Redesigning a minibinder against a bacterial antitoxin

The target was a bacterial antitoxin, or possibly one domain of it, and the starting binder was a 94-residue helical miniprotein.

Target sequence: MRFVTVTELKQRATQIVSQIQASGEEIVITKNGKPVVLMRNVHEKEIVLMASMESKQGHGPFNRQGG

Starting binder: SSAAERARRYLRFIEAILDALEKDDPRLEEIEDMALELIKNPDADVEVEVEDDFTEEDEEIIENNAEALANGARGVLLSLVMGHRAYEAAKRAQ

Computed backbone of the complex, before any changes:
Amino acid sequence: MRFVTVTELKQRATQIVSQIQASGEEIVITKNGKPVVLMRNVHEKEIVLMASMESKQGHGPFNRQGG
Amino acid sequence: SSAAERARRYLRFIEAILDALEKDDPRLEEIEDMALELIKNPDADVEVEVEDDFTEEDEEIIENNAEALANGARGVLLSLVMGHRAYEAAKRAQ
Repeated sequence: MRFVTVTELKQRATQIVSQIQASGEEIVITKNGKPVVLMRNVHEKEIVLMASMESKQGHGPFNRQGG
Repeated sequence: SSAAERARRYLRFIEAILDALEKDDPRLEEIEDMALELIKNPDADVEVEVEDDFTEEDEEIIENNAEALANGARGVLLSLVMGHRAYEAAKRAQ
């Protein structure tokens, strides 16, 4: 798990995204020392995307519901 | 558009969302909605204003890894939007 500030990720987005894509590591973004975003399983984009959206709207995976 | 151009668009939205998070910009949700449109359709007619653009070093990374970076940046962008909205939803539930 890697911690990066909002400012650092903004300034080095291309490099950090390239590293995350290659390694699949989880990222915690911090602002003023507080976690504000957790990014998990970025390299498993399809599965992570659907699961993340489902958990915030209730339960159950989308059956290609889109959006 | 090319993989390199898609990567640039995703990275610009990542930058714009992070800038909005840093500044507590009230337009953050609007920017996130546009990012979701771009994620769904790489040719979506959405744009963001970003003052600082890519360095020569950044452009070399993009051009040398365009397809992988476009996919990675899309994933990061979506995770950023959904992670922020999950955090906000959890705050509201408390």

The site ran along the target's helical residues from V6 to S18 and onto strand residues K31, V36, V37 and M39, mixing hydrophobic surface with polar and charged groups. Every structure and binding effect described here was computed rather than measured. Each round made substitutions in the working design, the best binder up to that point, and was compared with it.

Round 1. L to M at position 11 and E to D at 15 in helix 1, with L to F at 69 and L to R at 78 in helix 4, left predicted affinity about level. M11 added the target's A13 to its contacts, F69 added T14, and R78 formed a salt bridge with target E44, while D15 only grazed K10, as before. The extra contacts brought no net benefit, and the starting binder stayed.

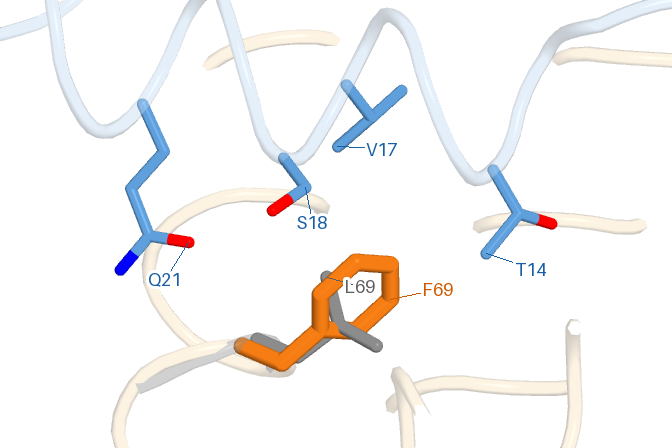
L to F at position 69 near target T14, V17, S18 and Q21, with the old binder overlaid on the new pose, the old side chain gray, the new one orange and target residues blue. The close-ups each come from a single predicted structure, whose polar contacts are dashed; the discussion ignores those that don't recur across predictions.

Round 2. G to A at position 72, in helix 4, made predicted affinity rise sharply. Glycine had only brushed the target's V17 and Q21, whereas alanine rested against Q21. Its methyl group probably filled a small gap and steadied the helix. Helix 1 contacts also shifted, away from target V6 and K10 and toward A13 and M39. This became the working design.

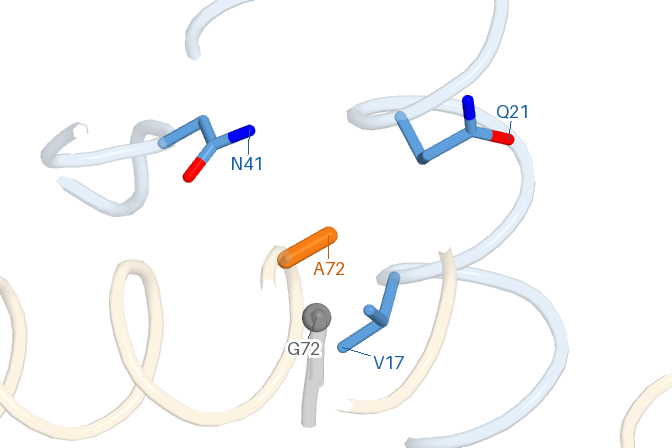
G to A at position 72, with target V17, Q21 and N41.

Round 3. I to V at position 14 and L to I at 21 in helix 1, I to V at 62 in helix 3, and A to L at 68 in helix 4 gave a much poorer predicted binder. The shorter valines scarcely reached the target's A13 and T14. I21 kept the backbone hydrogen bond to target K31 but lost V37, while L68 still met Q21. Thinner hydrophobic packing was a plausible cause, though no substitution could be singled out.

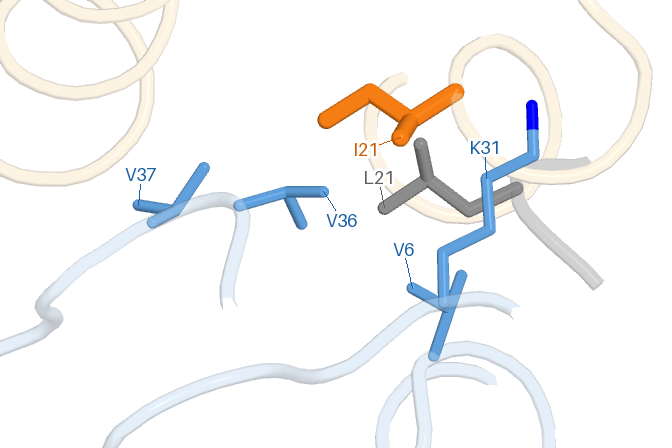
L to I at position 21, with target V6, K31, V36 and V37.

Round 4. With R to Y at position 74, in helix 4, predicted affinity fell steeply. Arginine had lain at the edge of the target's E44 and I47, and tyrosine found no lasting partner. The hydrogen bond from binder N65 to target Q21 also disappeared. Positive charge near E44 may have mattered more than that light contact suggested.

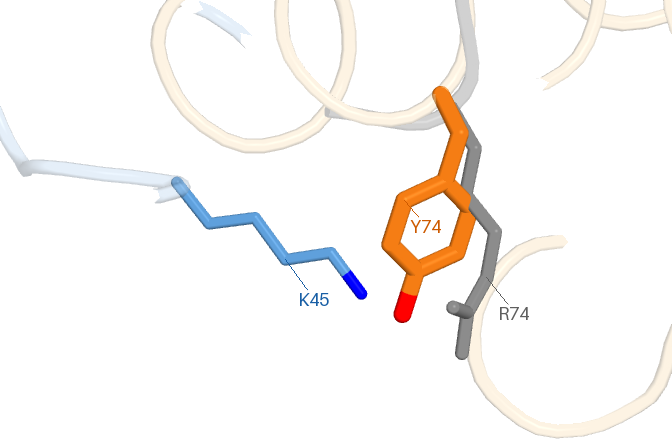
R to Y at position 74 near target K45, with the old binder overlaid on the new pose.

Round 5. E to G at position 15, M to E at 34 and K to L at 40 in helix 2, and D to E at loop position 53 produced a poorer predicted binder. Glycine gave up the packing and hydrogen bond to the target's A13, and E53 lost the backbone hydrogen bond to R12. Position 34 remained out of contact. L40 gained target V48, A51 and S52, but the losses, perhaps with glycine loosening helix 1, seemed to outweigh that.

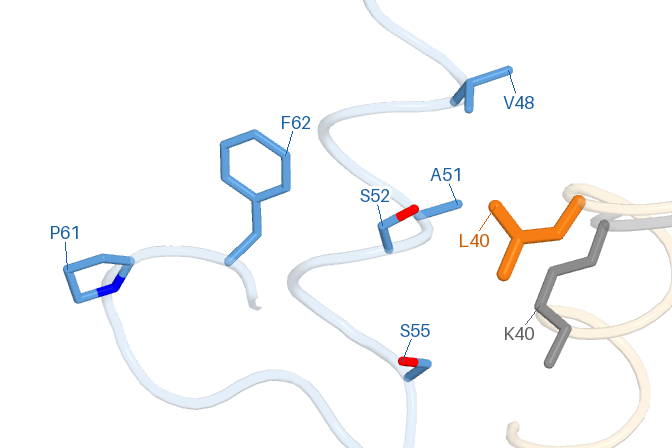
K to L at position 40, with target V48, A51, S52 and F62.

Round 6. D to P at position 53 made little difference to predicted affinity, and it was not kept. The backbone hydrogen bond to the target's R12 survived, suggesting that this loop contact did not need an acidic side chain.

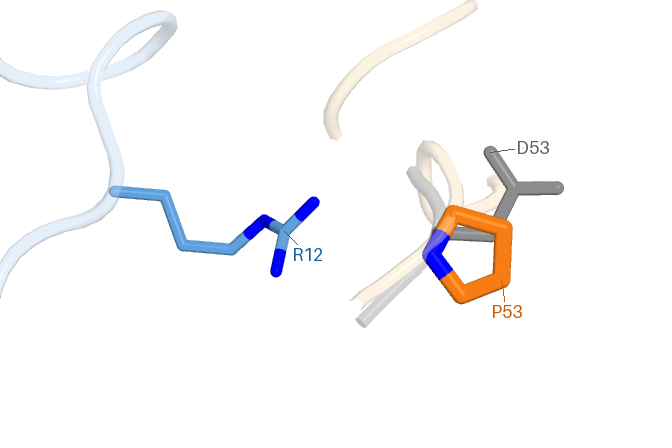
D to P at position 53, with target R12.

Round 7. L to V at position 69 yielded a far poorer predicted binder. Leucine had covered the target's V17 and S18, but valine hardly reached V17, and binder N65 lost its hydrogen bond to target Q21. Since phenylalanine had been tolerated among the round 1 substitutions, this position appeared to need a hydrophobic side chain with enough reach.

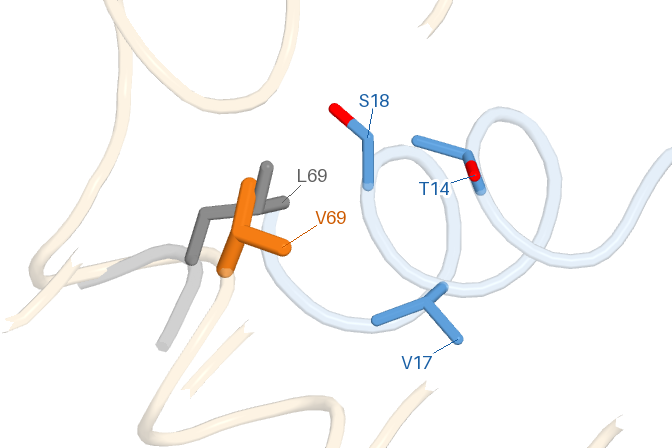
L to V at position 69, with target T14, V17 and S18.

Round 8. After K to T at position 23, in helix 1, predicted affinity was essentially unchanged. Neither side chain engaged the target, and although binder L18 lost contact with target M39, no cost showed. The working design stayed.

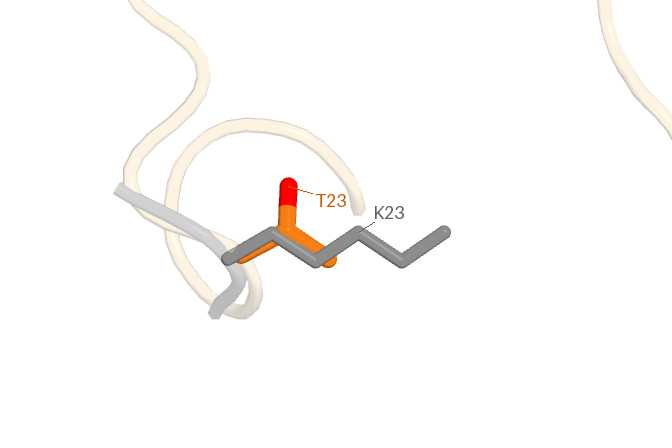
K to T at position 23, with no target residue near enough to draw.

Round 9. E to P at position 15, E to Q at 22 in helix 1, K to H at 40, and S to T at 79 in helix 4 made predicted affinity fall. P15 traded the target's A13 for K10, Q22 gained hydrogen bonds to T7 and K10, and H40 had no partner. S79 had hydrogen-bonded to the backbone of target L38 and R40, a region that threonine merely skimmed. Those lost bonds or a proline within a helix could each have been responsible.

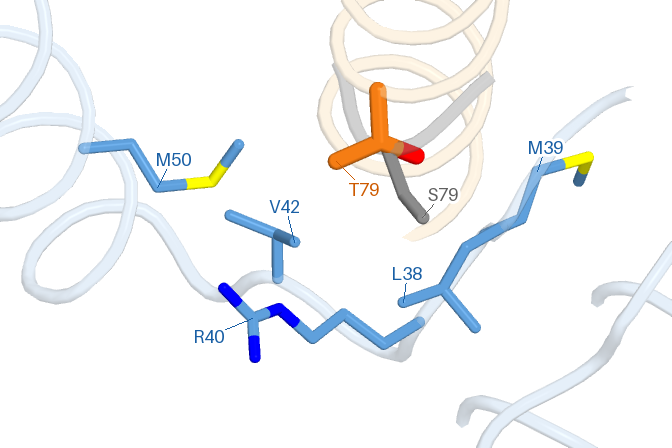
S to T at position 79, with target L38, M39, R40, V42 and M50.

Round 10. L to F at position 78 gave a better predicted binder. In the working design, leucine now lay against the target's V42, I47, M50 and F62, and phenylalanine kept all but F62. No new partner explained the gain, but the larger ring probably filled this hydrophobic patch more completely. F78 was carried forward.

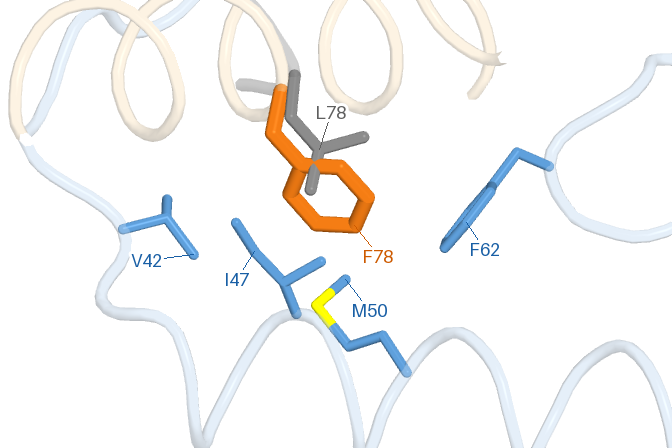
L to F at position 78, with target V42, I47, M50 and F62.

Round 11. When E to L at position 57, in helix 3, was tried, predicted affinity fell a long way. Glutamate had only grazed the target's Q15, and leucine only grazed T14, while helix 1 lost contacts with A13. This edge may prefer a polar residue, but such faint contacts did not explain so large a drop.

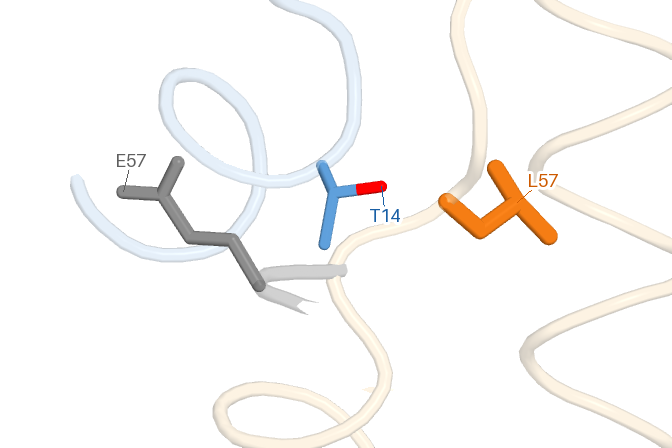
E to L at position 57 near target T14, with the old binder overlaid on the new pose.

Round 12. L to F at position 11, E to I at 22, D to H at 33 in helix 2, and L to K at 69 made a much poorer predicted binder. F11 and I22 kept their predecessors' partners, and position 33 had none. K69 retained the target's S18 but lost V17. That echoed round 7 and made lysine a likely contributor, although it was not tested alone.

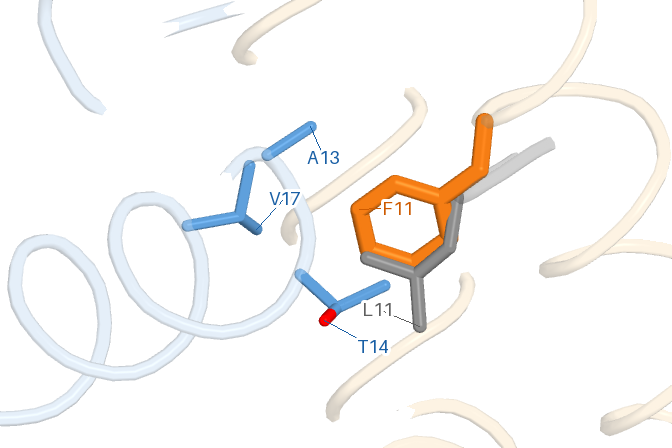
L to F at position 11, with target A13, T14 and V17.

Round 13. D to L at position 33 and I to W at 39 in helix 2, with V to D at 76 and S to W at 79 in helix 4, sent predicted affinity far down. The complex could not be modelled with confidence, so only the old contacts were informative. Position 33 had been free, I39 had brushed the target's I47, V76 had sat against V17, I20 and M39, and S79 had bonded to the target's backbone. Burying a charge at 76 or forcing bulk into 79 could plausibly have disrupted the interface.

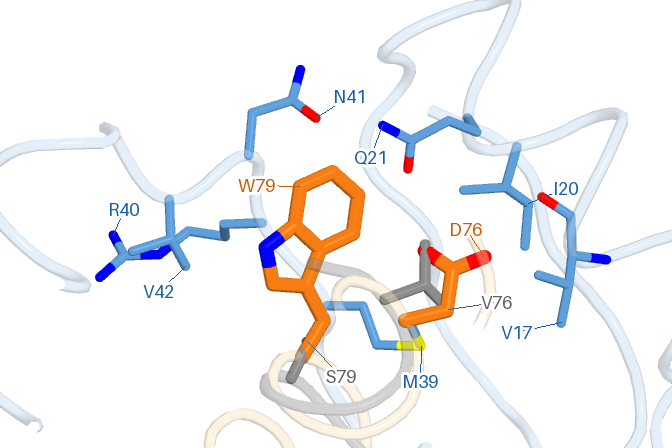
S to W at position 79 and V to D at 76, with target V17, I20, M39 and R40.

Round 14. With E to I at position 15, E to A at 37 in helix 2, K to L at 40, and E to A at 88 in helix 4, predicted affinity rose. I15 lay against the target's A13 without glutamate's hydrogen bond, and L40 reached A51 where lysine had no stable contact. Positions 37 and 88 stayed clear of the target. Hydrophobic packing may have helped, but L40 had also featured in the unfavorable round 5, and no substitution could take the credit alone. Helix 1 regained target V6 and K10, a shift also seen in poorer predicted binders. All four substitutions were kept.

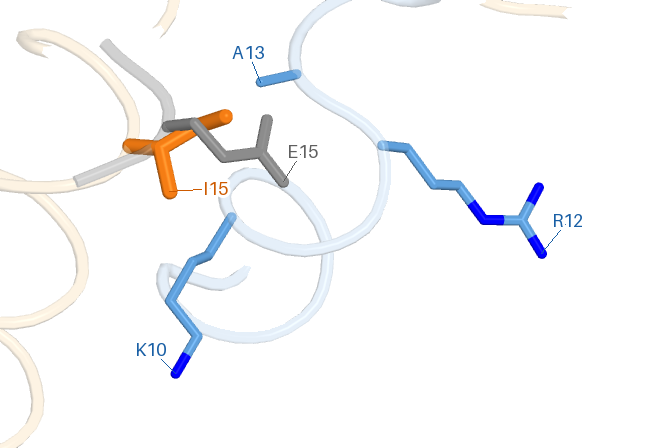
E to I at position 15, with target K10, R12 and A13.

Round 15. I to S at position 17, in helix 1, was about neutral for predicted affinity and was set aside. Neither residue had a steady hold on the target, which probably explained the tolerance.

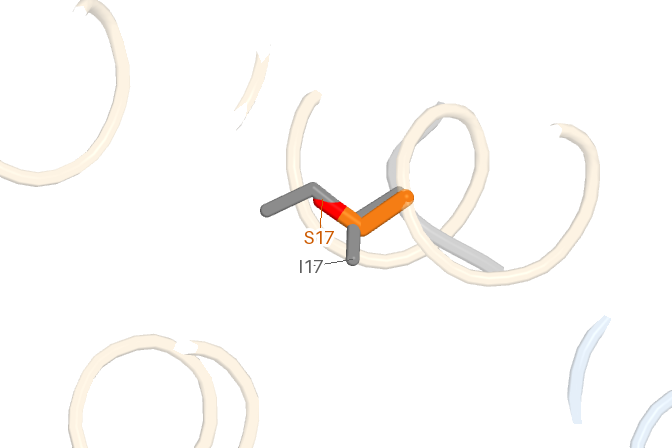
I to S at position 17, with no target residue within drawing range.

Round 16. E to I at position 29, in helix 2, left a comparable predicted binder. The position remained outside the interface, so the added hydrophobic surface had no partner, and glutamate was retained.

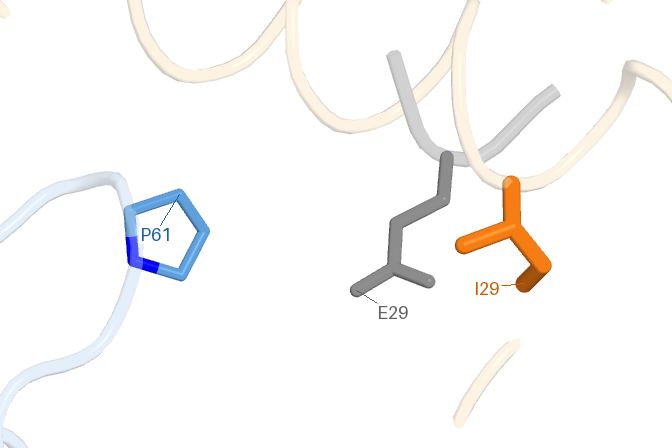
E to I at position 29, with target P61.

Round 17. F to A at position 78 caused a large fall in predicted affinity. Alanine kept the target's I47 but lost V42 and M50, and new contacts from binder L36 and R85 around target A51 and E54 did not compensate. Leucine had served here, and long-chained arginine had been tolerated in round 1, before position 78 engaged this patch. Alanine was probably too small to fill it.

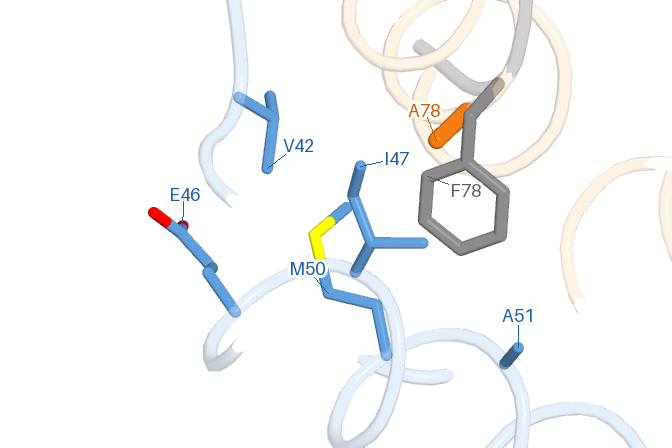
F to A at position 78, with target V42, I47 and M50.

The best design was the one from round 14, a far better predicted binder than the start, with a confidently modelled interface. It carried A72, F78, I15, A37, L40 and A88.

Final binder: SSAAERARRYLRFIIAILDALEKDDPRLEEIEDMALALILNPDADVEVEVEDDFTEEDEEIIENNAEALANAARGVLFSLVMGHRAYAAAKRAQ

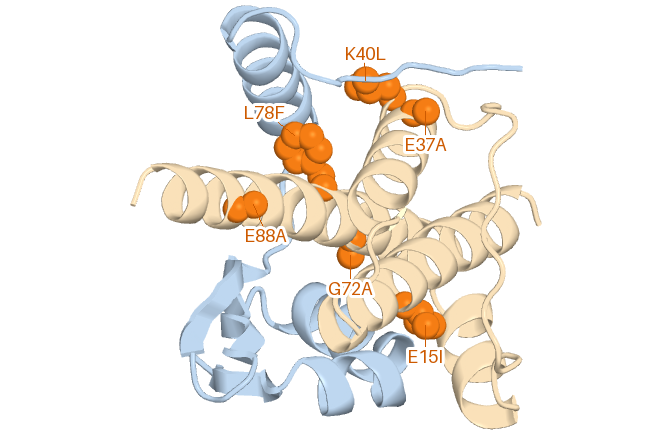
The whole final complex, with the target pale blue, the binder pale orange and side chains that differ from the start as orange spheres.

For this target, the predictions favored an interface built around helix 4. The clearest preferences were alanine over glycine at 72 beside target Q21, a large hydrophobic residue at 78 against target V42, I47 and M50, and leucine at 69 over target V17 and S18. Arginine at 74, which ended in a salt bridge with target E44, and glutamate at 57 were both worth keeping.

Grouped substitutions gave weaker support for hydrophobic residues at 15, 40 and 76, and for a small serine at 79 bonding to the target's backbone. The final model also placed binder L11 and L18 on the target's helical face, with D19 and E22 paired to target K10 and D24 to target K31.

The predictions argued against shrinking 69 or 78 and, less certainly, against charge at 69 or 76, bulk at 79, and glycine or proline at 15. Substitutions at 17, 23 and 29, away from the interface, offered no predicted gain.